The target was the DUF3861 domain-containing protein from Pleomorphomonas, or possibly one domain of it.

Target sequence: MPNAKENILAKHRFRVTVDAVPEAAERPLSFEFDSHDDLIALADRLGKTGDDDLLFLVGLKLFGEALLARRDDPLFKDFRPHFGELMKAIKGRRD

Starting antibody Fv, with heavy chain (HC) and light chain (LC) each numbered sequentially: VH: DVQLQESGPGLVKPSQSLSLTCTVTGYSITIGYDWNWIRQFPGNELEWMGYISYRGDTKYNPSLKSRISITRDTSKNQFFLQLNPVTTEDTATYYCARSWSKPGLFDYWGQGTLVTVSA VL: DIKMTQSPSLMSASPGEKVTMTCSASSSLMAIYWYQQKPRSSPKPWIYLYGDLVSGVPARFSGSGSGTSYSLTISSMEAEDAATYYCQQADSTPLTFGAGTKLEIK

Predicted complex (target, then binder):
Amino acid sequence: MPNAKENILAKHRFRVTVDAVPEAAERPLSFEFDSHDDLIALADRLGKTGDDDLLFLVGLKLFGEALLARRDDPLFKDFRPHFGELMKAIKGRRD
Amino acid sequence: DVQLQESGPGLVKPSQSLSLTCTVTGYSITIGYDWNWIRQFPGNELEWMGYISYRGDTKYNPSLKSRISITRDTSKNQFFLQLNPVTTEDTATYYCARSWSKPGLFDYWGQGTLVTVSA
Amino acid sequence: DIKMTQSPSLMSASPGEKVTMTCSASSSLMAIYWYQQKPRSSPKPWIYLYGDLVSGVPARFSGSGSGTSYSLTISSMEAEDAATYYCQQADSTPLTFGAGTKLEIK
Repeated sequence: MPNAKENILAKHRFRVTVDAVPEAAERPLSFEFDSHDDLIALADRLGKTGDDDLLFLVGLKLFGEALLARRDDPLFKDFRPHFGELMKAIKGRRD
Repeated sequence: DVQLQESGPGLVKPSQSLSLTCTVTGYSITIGYDWNWIRQFPGNELEWMGYISYRGDTKYNPSLKSRISITRDTSKNQFFLQLNPVTTEDTATYYCARSWSKPGLFDYWGQGTLVTVSA
Repeated sequence: DIKMTQSPSLMSASPGEKVTMTCSASSSLMAIYWYQQKPRSSPKPWIYLYGDLVSGVPARFSGSGSGTSYSLTISSMEAEDAATYYCQQADSTPLTFGAGTKLEIK
């Protein structure tokens, strides 16, 4: 067999649960998704522990994955490049 | 551990049908991803032909319109390309490839099979 | 269809030289994908999304750009980097590739 070293993208699967506080909802939202990033390891590496930081990080990554999945949706046609610019800007701010 | 391999005839006559098989090992084609056909012409240009998704939905390049059909046999973990009719302009190396269904990056490719369309 | 235009079509570099090749798109994109292909081999994923390197790709590679203009850079050319590089968009179907930049070692 050809001995090509596989360039495998890591696939990270997570569950998201949205429940009410202080009293649990009767029917919390729950779903699973695949992420290009290990979100838990990323949060740890960046030192993100507060609610505001996690809201931004998790929200950004969830929306990014959802937007990628909507390739031909005319609602997002003009917006998609701006999200790409945002991601590039965020990566460029890390020192 | 995931491997894709193309098989089929290497020579096809004009006006006939091109039929290729992609055999997938190490991952079930029904669990996830899109399962694509991509060809590379003698001048090295790459063309995405279409896919069948893990759910069995198909999407085709409009340039191939009614000439292309992609199907699968889940019991054998295989998917198929049929292109009919062919002309000499369909001479190319044909690859099967897996894409992470969004954004469409092709992470695993078969080795490719040359198909020559000649009288 | 979104047209991907790569430049130059052919280039060469000596070991240690910085290499930059470009890819432009006929419409602004969210993300771009790069592949490396060597003779008699299938293309290999190389750079994806927002300049992210595929696992195993050497750190001397980087991807940059946004909107309609993108680049692949090798900070210091090595002999093993001689290959053809393709860019690809997945913002719209049909998915489309550039015509490739062939990179040779001097």

All structures and binding effects described here were predicted by computation, and none was measured.

The first round made HC D107E and LC V54M. HC D107, in CDR-H3, had no steady target contact, while LC V54, in CDR-L2, lay against target loop residues N7 and L9. The modelled interface improved, and this variant became the working design. Both new side chains reached target I8, and LC framework residues K44 and P45 met target N7. The extra length probably helped cover this partly hydrophobic loop.

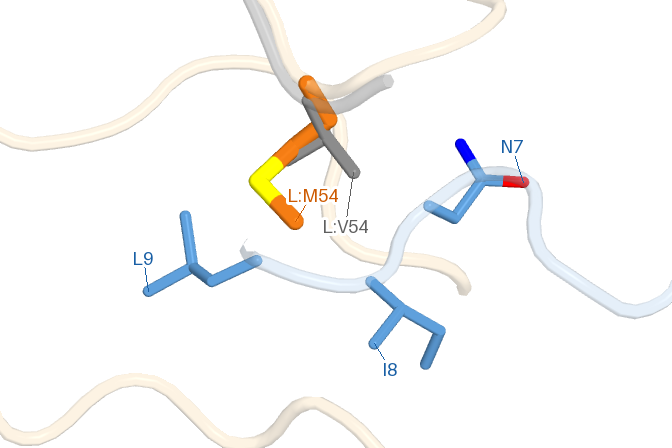
LC V54M beside target N7, I8 and L9, with the old side chain gray, the new one orange and target residues blue. These views use one predicted model apiece and draw its polar contacts as dashes; only those that persist from model to model count as bonds in the text.

Round 2 paired HC Y33G with LC L49Y. The CDR-H1 tyrosine only grazed target K11, and the CDR-L2 leucine rested on target H36 and L68. Computed binding fell sharply, and the edits were dropped. The variant could not be placed reliably on the target, so crowding by the larger ring at LC 49 remained a conjecture.

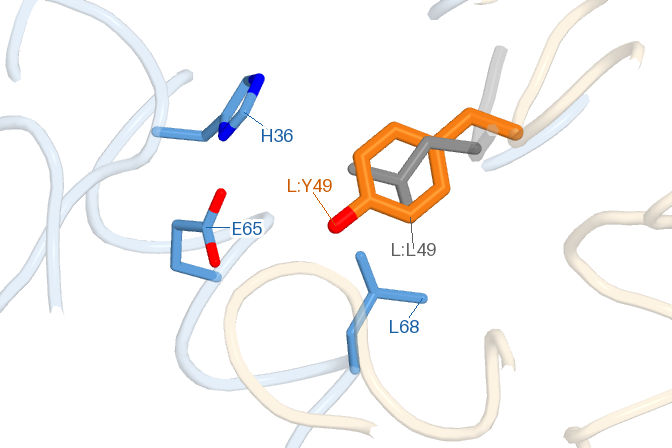
LC L49Y with target H36, E65 and L68.

In round 3, HC P103R accompanied LC Y50T. The CDR-H3 proline lightly touched target L9, L68 and R71, while the CDR-L2 tyrosine covered G84 and M87 on a target helix. The modelled interface deteriorated relative to the working design. Arginine hydrogen-bonded to target H36 and formed a salt bridge with E65, but threonine held no steady contact. Losing the aromatic cover may have outweighed the polar gains.

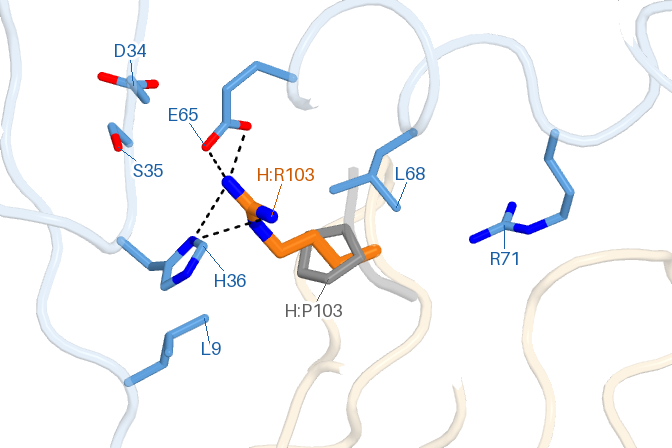
HC P103R among target L9, D34, S35, H36, E65, L68 and R71.

HC Y33A/LC D91K followed, changing the tyrosine that brushed target K11 and a CDR-L3 aspartate salt-bridged to target R80. Computed binding went down steeply, and the pair was discarded. No dependable binding arrangement emerged, although replacing the arginine's acidic partner with a like charge was a plausible cause.

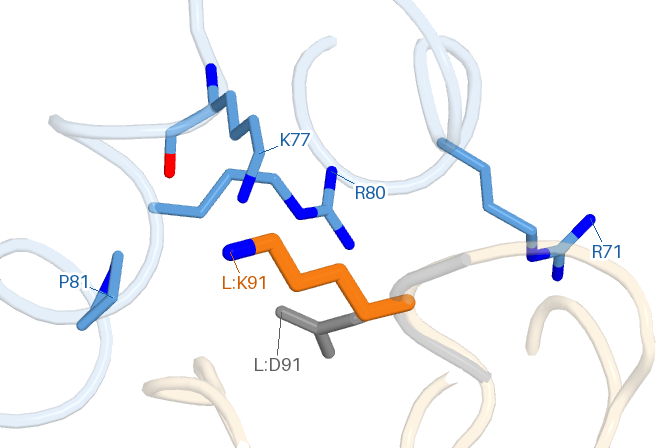
LC D91K overlaid on the earlier design's pose, near target R71, K77, R80 and P81.

Round 5 combined HC E107D with LC M30F. The glutamate touched target I8, and the CDR-L1 methionine nestled among the target's helical residues L67, L68, R80 and F83. The modelled interface deteriorated severely, leaving the working design unchanged. The variant's placement was uncertain. Because the starting design had accommodated HC D107, suspicion fell on a rigid phenyl ring occupying space suited to flexible methionine.

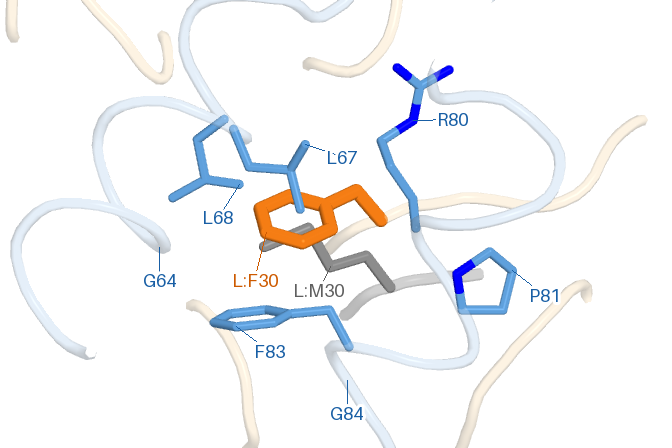
LC M30F with target G64, L67, L68, R80, P81, F83 and G84.

Round 6 tested HC Y33G/LC G51Y, at residues that only skimmed target K11 and K91, respectively. Computed binding went down, and neither edit was kept. The new CDR-L2 tyrosine leaned on target K88, but LC D52 came close to the like-charged target D37, and HC W100 and L105 lost target L9. The added bulk may have shifted the antibody. Since HC Y33G still allowed a defined complex here, LC L49Y looked the likelier culprit in round 2.

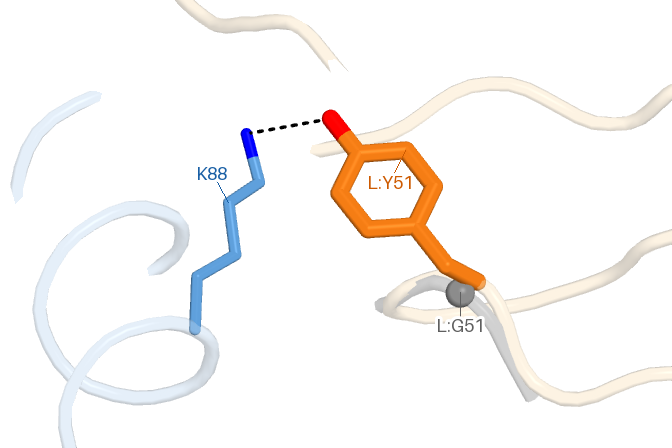
LC G51Y beside target K88.

Next came HC G32D/LC S55I. The CDR-H1 glycine had no lasting contact, and the CDR-L2 serine shared a backbone hydrogen bond with target N7. The modelled interface improved, and both edits entered the working design. Aspartate formed a salt bridge with target K11, despite lying near the acidic D34. Isoleucine kept the backbone bond and added packing against target K5 and E6. Either addition could have explained the gain.

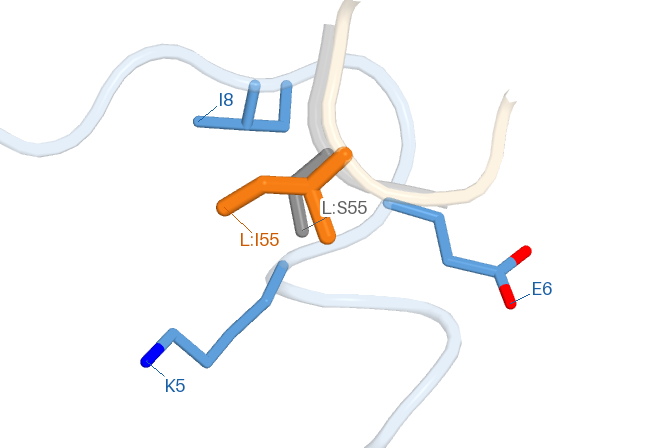
LC S55I alongside target K5, E6 and I8.

Round 8 replaced two tyrosines through HC Y108F/LC Y48L. The first, in CDR-H3, sat against target I8, and the second, in the framework, against target L9. Computed binding declined, so both tyrosines stayed. Phenylalanine only brushed L9, leucine made no steady contact, and HC E107 also lost I8. A looser hold on the target's N-terminal loop was the likely reason.

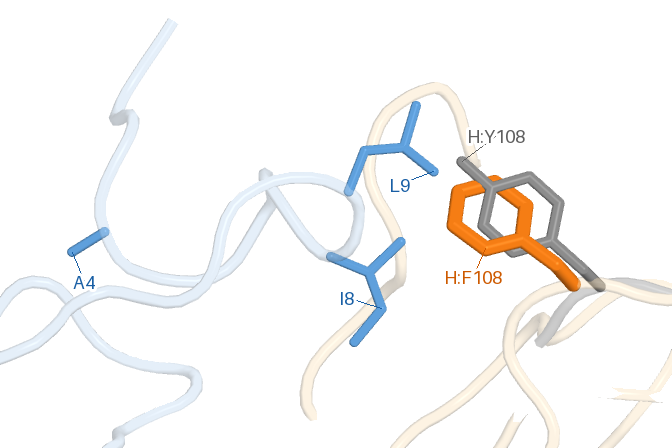
HC Y108F near target A4, I8 and L9.

In round 9, HC D32R/Y108T altered the aspartate paired with target K11 and the tyrosine resting on target I8. The modelled interface deteriorated, and the variant was set aside. Arginine bridged to target D34 but approached the positive R13, while threonine and HC E107 both lacked the I8 contact. With one salt bridge exchanged for another, the lost packing may have mattered more.

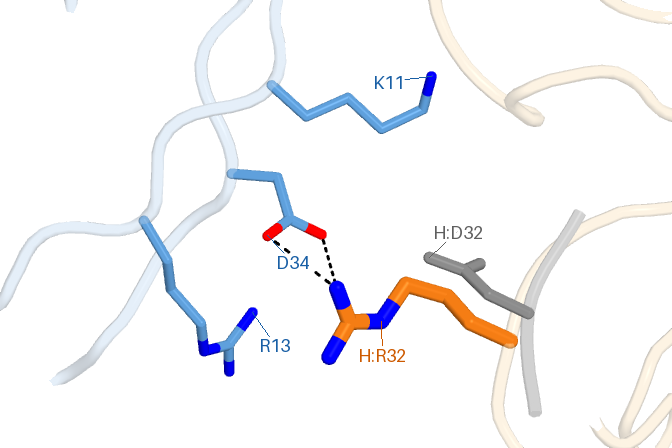
HC D32R with target K11, R13 and D34.

Round 10 changed neighbouring CDR-H3 residues with HC K102P/P103Y. The lysine formed a salt bridge with target E65 and lay on L68 and A69, while the proline touched L68. Computed binding went up, and this became the working design. HC P102 retained L68 and A69 and gained a backbone hydrogen bond to target R71. HC Y103 settled against target L9, H36, E65 and L68, hydrogen-bonding to E65 and the H36 backbone. A ring with a polar tip seemed well matched to this mixed surface, though the proline may also have helped by shaping the loop.

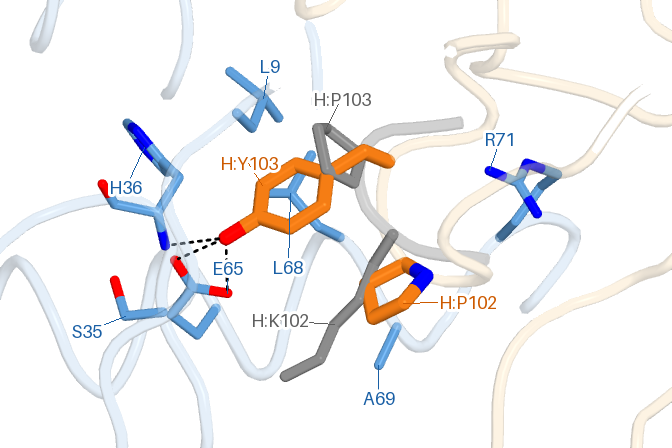
HC K102P/P103Y among target L9, S35, H36, E65, L68, A69 and R71.

HC S101G/LC Y48H came next. The CDR-H3 serine bonded to target R71 through its backbone, and the tyrosine contacted target L9 and H36. The modelled interface was essentially unchanged, and the working design stood. Glycine preserved the bond, which needed no side chain. Histidine kept L9 but not H36, a loss perhaps offset by a new hydrogen bond from HC Y103 to target H36.

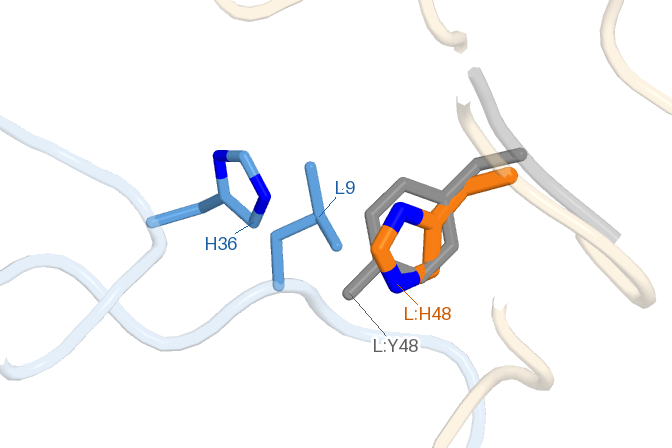
LC Y48H beside target L9 and H36.

Round 12 introduced LC Y50R/D91E, where tyrosine spanned target G84, M87 and K91 and aspartate paired with target R80. Computed binding dropped heavily, and the pair was rejected. Glutamate kept the salt bridge and arginine still touched G84 and M87, but K91 was lost, as was the contact between LC L49 and target L68. These changes hardly explained so large a fall, although a positive charge near target K88 and K91 may have contributed.

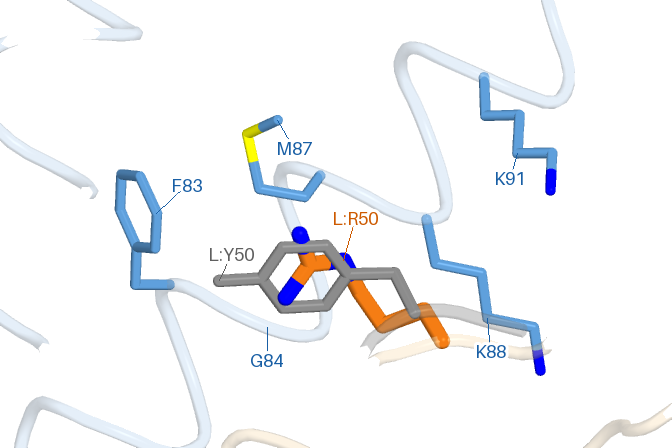
LC Y50R with target F83, G84, M87, K88 and K91.

In round 13, LC Y48F/I55F changed the tyrosine on target L9 and H36 and the isoleucine along target A4, K5 and E6. Computed binding held about level, and the working design was retained. Both phenylalanines reproduced the previous contacts, including the backbone bond from LC 55 to target N7. The hydroxyl at LC 48 therefore appeared dispensable, and LC 55 seemed tolerant of different hydrophobic shapes.

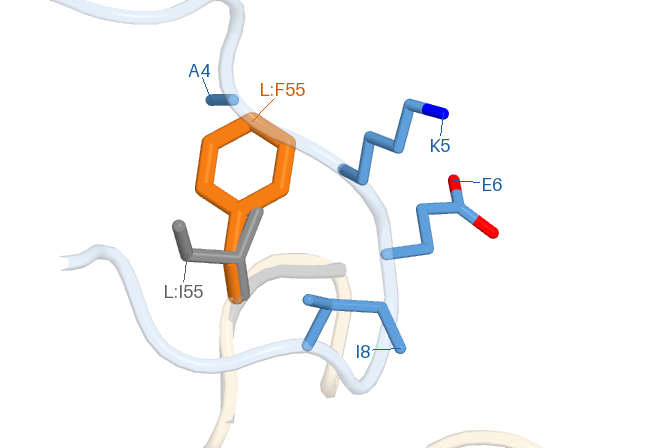
LC I55F alongside target A4, K5, E6 and I8.

Round 14 joined HC Y33D with LC Y50R, replacing the tyrosine at the edge of target K11 and the one covering target G84, M87 and K91. The modelled interface deteriorated drastically, and the edits were abandoned. No trustworthy placement was obtained. A second large loss involving LC Y50R suggested that arginine suited this lysine-bearing helix poorly, although it was never tested alone.

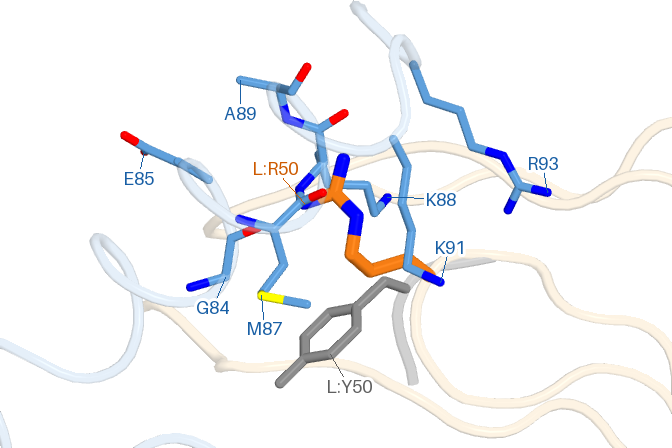
LC Y50R overlaid on the earlier design's pose, near target G84, E85, M87, K88, A89, K91 and R93.

Round 15 edited CDR-L1 with LC S28I/M30S. The serine touched target P81, and the methionine lay among target L67, L68, R80 and F83. Computed binding went down, and neither edit was adopted. Isoleucine still met P81, but LC S30 reached only R80, and the salt bridge from LC D91 to that arginine disappeared. Vacating the hydrophobic patch probably accounted for the loss.

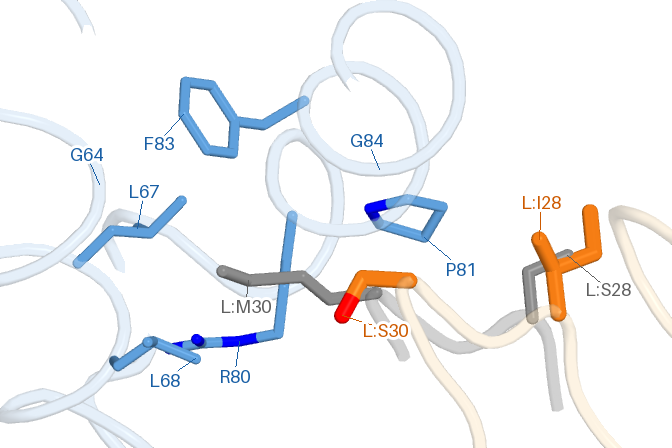
LC S28I/M30S with target G64, L67, L68, R80, P81, F83 and G84.

The best design overall came from round 10 and carried HC G32D/K102P/P103Y/D107E and LC V54M/S55I. Its modelled interface was confidently placed and far better than that of the starting design.

Final sequence: VH: DVQLQESGPGLVKPSQSLSLTCTVTGYSITIDYDWNWIRQFPGNELEWMGYISYRGDTKYNPSLKSRISITRDTSKNQFFLQLNPVTTEDTATYYCARSWSPYGLFEYWGQGTLVTVSA VL: DIKMTQSPSLMSASPGEKVTMTCSASSSLMAIYWYQQKPRSSPKPWIYLYGDLMIGVPARFSGSGSGTSYSLTISSMEAEDAATYYCQQADSTPLTFGAGTKLEIK

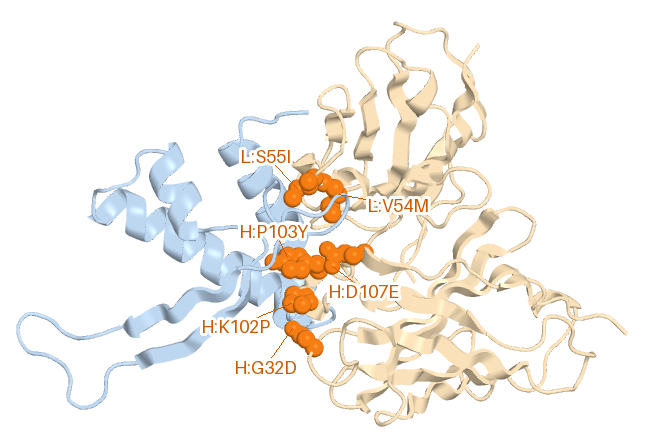
The whole final complex, with the target pale blue, the binder pale orange and side chains differing from the start as orange spheres.

Although edits were always paired, leaving individual contributions inferred, the predictions favored broad coverage of the target's N-terminal loop, from A4 to L9. Longer side chains at HC E107 and LC M54, tyrosine at HC 108, an aromatic ring at LC 48 and a sizeable hydrophobe at LC 55 supplied it. Centrally, they favored HC P102 and Y103 around target H36, E65 and L68, beside the untested HC W100. The target's helices were best served by flexible methionine at LC 30, leucine at LC 49 and tyrosine at LC 50, with acidic HC D32, LC D52 and LC D91 facing target K11, K91 and R80, respectively.

The predictions disfavored variants with positive charge at LC 50 or 91, added aromatic bulk at LC 30, 49 or 51, or small polar side chains at LC 30, LC 50 or HC 108. Every variant that replaced HC Y33 also lost computed binding, though its partner edit may have been responsible.